The target was a response regulatory domain-containing protein from Myxococcia.

Target sequence: MLNCVLAVDDDLDILMAFKDVLELEGHRVLLARGGREALELLGQGERPDVILLDLMMPDGNGWEFRDRQLADASLASIPVVVISGQGVSAREVIALGVDDYLKKPVDVERLLGAVSRFASAREEDVPHA

Starting minibinder: SRREERRRRLQEALDRLEEALKNGTDEEREEAEQFLKNVLEDENLLSEESRLEAIEEFKEEIQ

The predicted pose of the binder on its target:
């Protein structure tokens, strides 16, 4: 249980799929069904090592979450991996300035690689052998 | 703000690459692409694999 992952997506099937895959690899998983719920968890003191963020949530709240995170100095350093569906242009993805980006449907190997690369923000300086 | 400056650098780099793809030589395209990669690296954005993928998608969208 070296890494804590916050997965943010309005689709419960996607959240449960992420949870299942990540827990099999020993990660602890927090789930939020939207940006507001994600911010509430963070406001309660939860500090994940990485956030998986869906931009295509209803009400456009994935973009809003990112803005709110960056405006809060205590949250801005938490790595974010954006999960992108169809309809998000490469220009938009690049301009977001996020730590990583994965396209839907999400490849399990890419998901696990991204999480491992950004996890353990507290002890990331130690090379993984 | 820092966030606004970063966004401006990224937009500028994207605009330069788009112009080079549409109107530039192969050398200008290569230079603009490298400039965008450098901005992403300087700002510590996207993994190397994701940078390459996103840049290739951008090039496909322009072409």
């Amino acid at each position: 249980m070296l890494n804590c992952v916050l997965a943010v997506d309005d689709d419960l099937d996607i959240l449960m799929a992420f949870k299942d895959v990540l827990e099999l690899e020993g990660h602890r998983v927090l789930l939020a069904r939207g940006g507001r719920e994600a911010l509430e968890l963070l406001g309660q003191g939860e500090r994940p090592d990485v956030i998986l963020l869906d931009l295509m949530m209803p009400d456009g709240n994935g973009w809003e979450f990112r803005d709110r995170q960056l405006a809060d100095a205590s949250l801005a350093s938490i790595p974010v991996v954006v999960i992108s569906g169809q309809g998000v242009s490469a220009r938009e993805v690049i301009a977001l300035g996020v730590d990583d980006y994965l396209k839907k449907p999400v490849d399990v190997e890419r998901l696990l690689g991204a999480v491992s690369r950004f996890a353990s923000a507290r002890e990331e300086d130690v090379p993984h052998a | 703000s820092r966030r606004e400056e970063r966004r401006r650098r990224l937009q500028e780099a994207l605009d330069r690459l788009e112009e080079a793809l549409k109107n530039g030589t192969d050398e200008e395209r290569e230079e603009a692409e490298q400039f965008l990669k450098n901005v992403l690296e300087d700002e510590n954005l996207l993994s190397e694999e994701s940078r390459l993928e996103a840049i290739e998608e951008f090039k496909e969208e322009i072409q």

All structures and effects described here were computed, and none was measured in a laboratory.

The first mutant changed the binder's arginine 3 to lysine, leucine 45 to phenylalanine and glutamate 49 to leucine, and was predicted to be deleterious relative to the start. In the binder's loop, Phe45 traded target Gly97 for Val93 and Ile94. Lys3 let go of target Leu70, and Leu49 reached target Arg110. The binder shifted, and its Leu36 and Ala54 lost target Ile94, suggesting that new contacts came at the expense of old ones. The starting design remained the current lead.

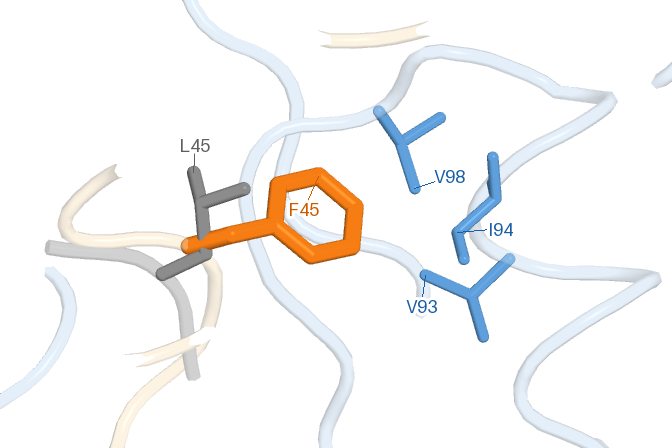
Leucine 45 to phenylalanine, with the old binder overlaid on the new pose, shows the old side chain in gray, the new in orange and target Val93, Ile94 and Val98 in blue. Dashes in these pictures mark polar contacts in a single prediction; the text follows the consensus of the predictions, so the two can differ.

Changing arginine 6 to leucine and leucine 14 to lysine, both in the first helix, was expected to hurt. Arg6 had only grazed target Gly97, whereas Leu14 had rested against target Arg91 and Ile94. The mutant could not be placed reliably, but a lysine would plausibly suit neither that positive arginine nor the nonpolar isoleucine.

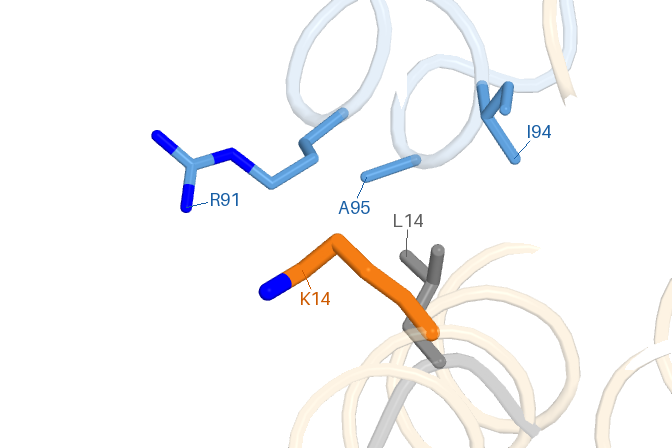
Leucine 14 to lysine is shown beside target Arg91, Ile94 and Ala95.

Arginine 7 to isoleucine, leucine 10 to glutamine and leucine 46 to arginine were together predicted to be strongly deleterious. Leu10 had packed against target Ala95, which Arg7 brushed. Leu46 had lain against target Asp100 while its backbone hydrogen-bonded to that of Asp99. No dependable complex emerged, perhaps because two interface leucines had become polar.

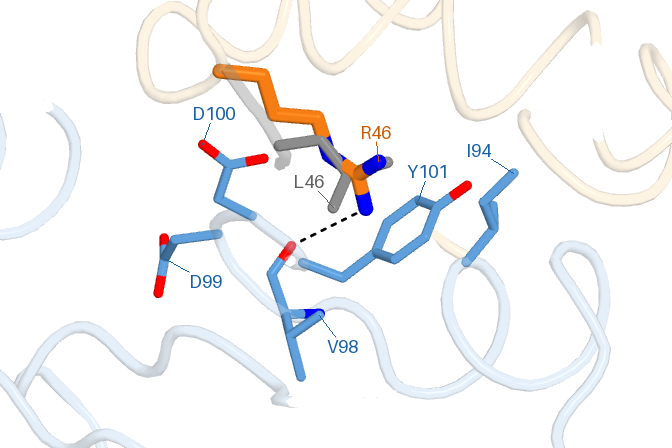
Leucine 46 to arginine appears with target Ile94, Asp99, Asp100 and Tyr101.

The single edit of arginine 3 to histidine was expected to help, and this mutant became the current lead. Both side chains packed against target Leu70 from the start of the first helix, so the contacts did not explain the gain.

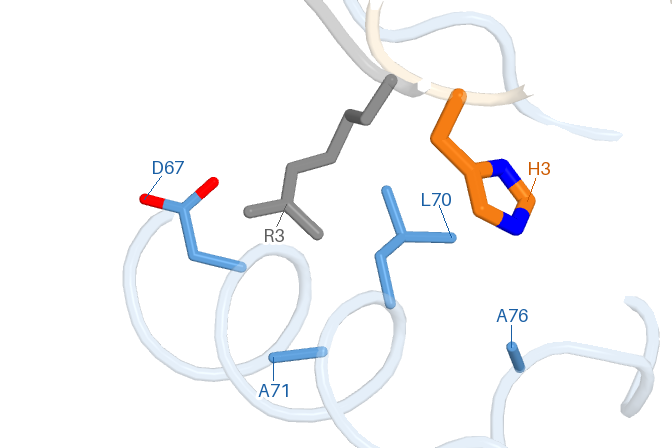
Arginine 3 to histidine is drawn near target Asp67, Leu70, Ala71 and Ala76.

Leucine 46 to methionine was predicted to be neutral and was not kept. The side chain moved its packing from target Asp100 to Ile94 and Tyr101, while the backbone bond to Asp99 persisted. Flexible, nonpolar methionine seemed to fit those neighbours without bringing an advantage by itself.

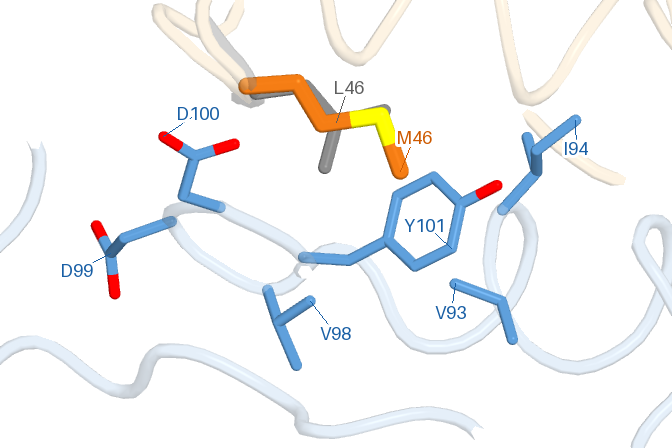
Leucine 46 to methionine is shown among target Ile94, Asp99, Asp100 and Tyr101.

A mutant pairing aspartate 15 to leucine with glutamate 18 to valine was expected to hurt badly. Both acids had formed salt bridges from the first helix to target Arg91, which their replacements scarcely reached. The binder's Gln11 and Leu14 also lost hold of that arginine, suggesting that a negative partner helped keep it in place.

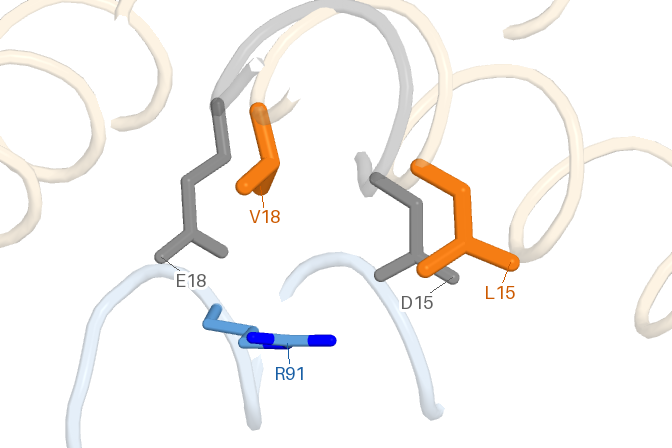
Aspartate 15 to leucine and glutamate 18 to valine appear with target Arg91.

For glutamate 31 to alanine, the prediction was neutral, and the current lead stood. Neither side chain at this second-helix position made a lasting contact with the target.

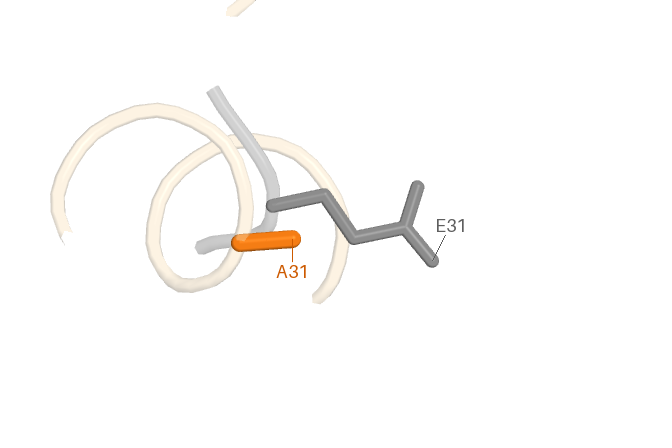
Glutamate 31 to alanine is shown with no target residue near enough to draw.

The next mutant combined leucine 46 to methionine, serine 50 to glycine and glutamate 53 to aspartate. It was predicted to be beneficial, and all three edits were carried forward. Met46 packed against target Ile94, Asp100 and Tyr101. In the third helix, Gly50 gave up serine's hydrogen bonds to target Asp100, Tyr101 and Arg110, while Asp53 kept the salt bridge to target Arg110 and added packing against Tyr101 and Lys103. Since methionine alone had been neutral, the smaller residues probably contributed, perhaps by letting the helix settle closer.

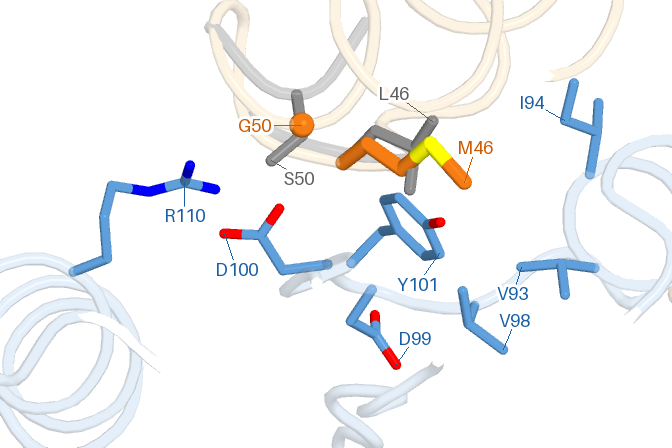
Leucine 46 to methionine and serine 50 to glycine are drawn with target Ile94, Asp100, Tyr101 and Arg110.

Leucine 10 to phenylalanine, glycine 50 to isoleucine and glutamate 57 to methionine were jointly expected to hurt severely. Leu10 had sat against target Ile94 and Ala95, Gly50 had skimmed the surface around target Tyr101, and Glu57 had bonded to target Tyr101 and Lys103. Extra bulk at positions 10 and 50 may have crowded the interface, but there was no trustworthy pose to confirm it.

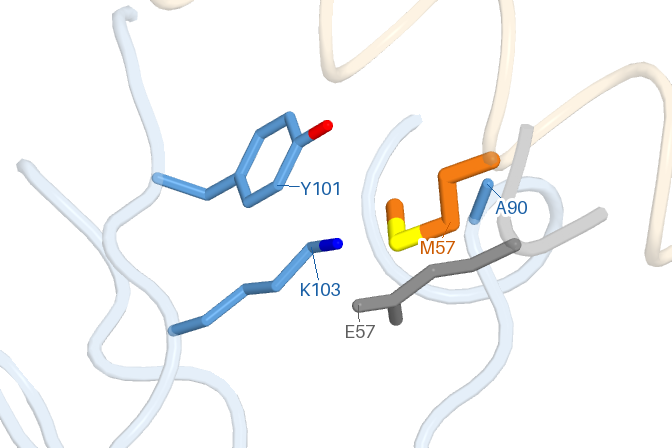
Glutamate 57 to methionine appears near target Ala90, Tyr101 and Lys103.

Glutamine 11 to tyrosine with glutamate 57 to valine was expected to help, and both edits entered the current lead. Gln11 had hydrogen-bonded to target Arg91 and touched Ala95. The tyrosine spread across target Arg91, Glu92 and Ala95 and hydrogen-bonded to Glu92. Val57 exchanged target Tyr101 and Lys103 for the small, nonpolar Ala90. The new packing apparently outweighed the lost polar contacts, including binder Glu18's salt bridge to target Arg91, though neither edit was tested alone.

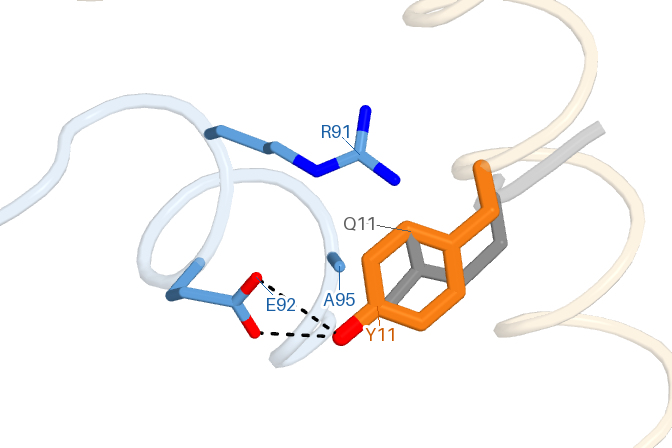
Glutamine 11 to tyrosine is shown with target Arg91, Glu92 and Ala95.

Changing tyrosine 11 to tryptophan and aspartate 15 to leucine was predicted to be highly deleterious. Trp11 still covered target Arg91 and Ala95 but, lacking tyrosine's hydroxyl, lost Glu92. Leu15 gave up the salt bridge to target Arg91. Both mutants containing Leu15 had fared very poorly, which implicated the loss of that acid without isolating it.

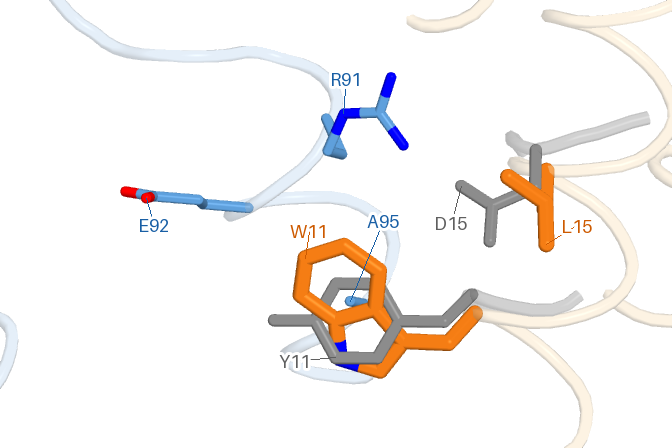
Tyrosine 11 to tryptophan and aspartate 15 to leucine appear beside target Arg91, Glu92 and Ala95.

Together, histidine 3 to proline, tyrosine 11 to glutamate and glutamate 49 to alanine were expected to hurt. Pro3 lost target Leu70, while Ala49 still touched target Arg110. Of the tyrosine's partners, Glu11 kept only target Ala95, and its charge may have been unwelcome near target Glu92.

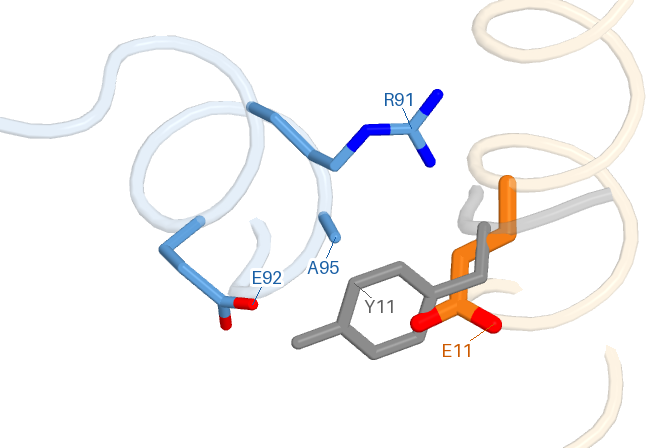
Tyrosine 11 to glutamate is drawn with target Arg91, Glu92 and Ala95.

For histidine 3 to methionine, arginine 6 to valine and leucine 14 to glutamate, the predicted effect was strongly deleterious. Neither Met3 nor Val6 held on to the target. Glu14 lost target Ala95 and put a charge against nonpolar Ile94, probably at a cost, while binder Tyr11 lost target Arg91 and Glu92. New hydrogen bonds from binder Arg7 to the target's backbone evidently did not compensate.

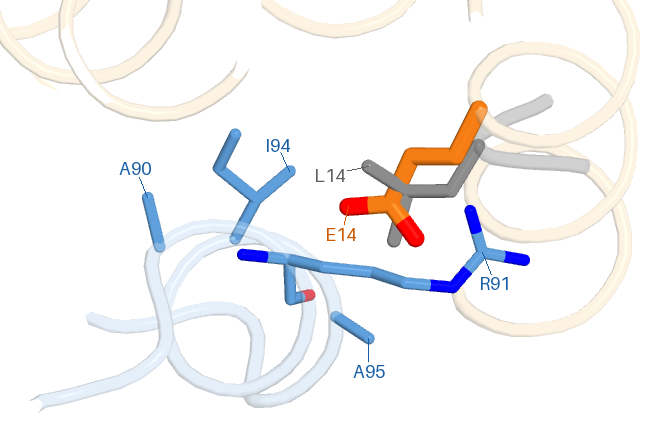
Leucine 14 to glutamate is shown among target Ala90, Arg91, Ile94 and Ala95.

On its own, leucine 14 to methionine was expected to hurt. Methionine kept the same target partners, Arg91, Ile94 and Ala95, but binder Leu10 lost target Ala95 and binder Tyr11 stopped packing against target Glu92. Leucine's branched shape therefore seemed to matter as well as its nonpolar character.

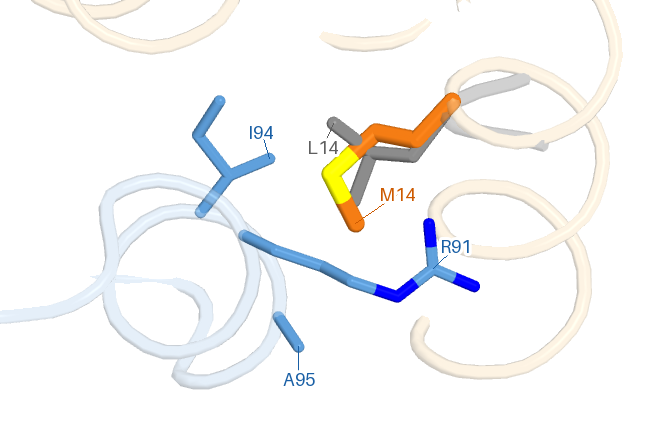
Leucine 14 to methionine appears with target Arg91, Ile94 and Ala95.

Arginine 6 to glutamine was predicted to be neutral and was not adopted. It removed a positive charge near target Arg66 and left only a glancing contact with Gly97, so that repulsion was probably minor.

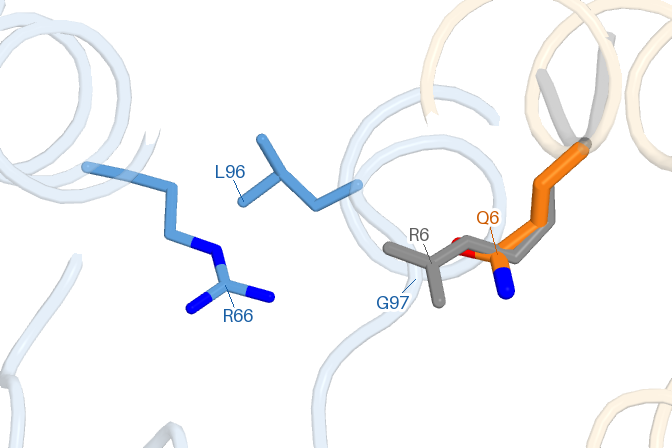
Arginine 6 to glutamine is drawn near target Arg66, Leu96 and Gly97.

A mutant with arginine 7 to valine, leucine 14 to methionine and methionine 46 to arginine was expected to hurt greatly. Arg7 had leaned on target Ala95, and Met46 on target Ile94, Asp100 and Tyr101. As with the earlier Arg46 mutant, no reliable pose was found. Burying a charge there was a plausible cause, although Met14 was already a liability.

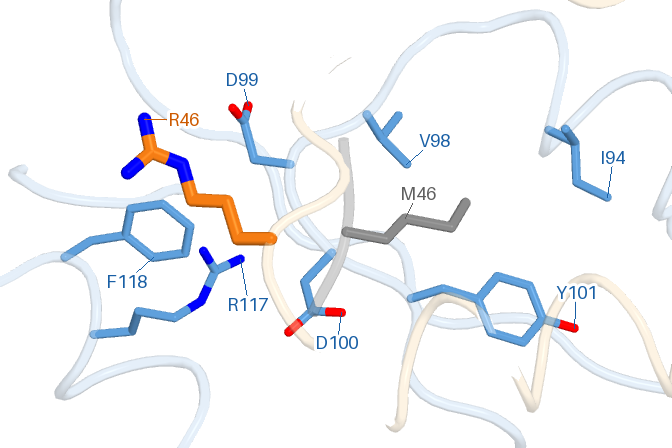
Methionine 46 to arginine, overlaid on the earlier design's pose, is shown with target Ile94, Asp99, Asp100 and Tyr101.

The best design overall carried His3, Tyr11, Met46, Gly50, Asp53 and Val57. Together these edits were predicted to be strongly beneficial relative to the start, and the interface was modelled with confidence.

Final sequence: SRHEERRRRLYEALDRLEEALKNGTDEEREEAEQFLKNVLEDENLMSEEGRLDAIEVFKEEIQ

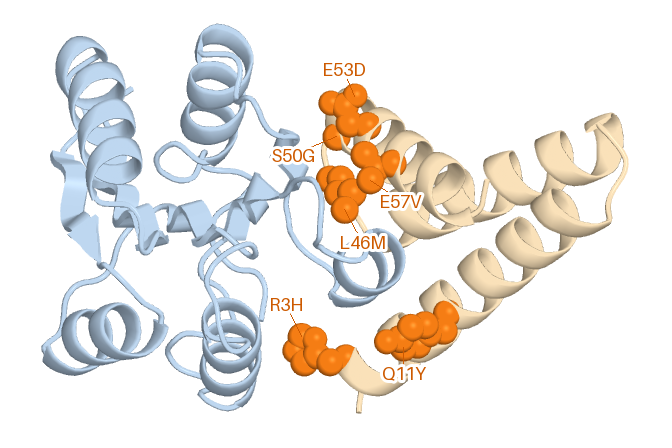
The whole final complex shows the target in pale blue, the binder in pale orange and the side chains that differ from the start as orange spheres.

The predictions favored a binder that covered the target's Ile94 and Ala95 with nonpolar side chains and offered its Arg91 an acid. On the binder's first helix, that meant leucines at 10 and 14, tyrosine at 11 reaching target Glu92, and aspartate at 15, along with histidine at 3 against target Leu70. The salt bridge from binder Glu18 appeared dispensable. The loop suited leucine or methionine at 46, with its backbone bonded to target Asp99. On the third helix, smaller residues were favored, though only tested in combinations: glycine at 50, aspartate at 53 pairing with target Arg110, and valine at 57 against target Ala90. The predictions argued directly against methionine at 14 and, through combined edits, against a charge at 14, arginine at 46, losing the acid at 15, replacing Leu10 or Tyr11, and adding bulk at 50.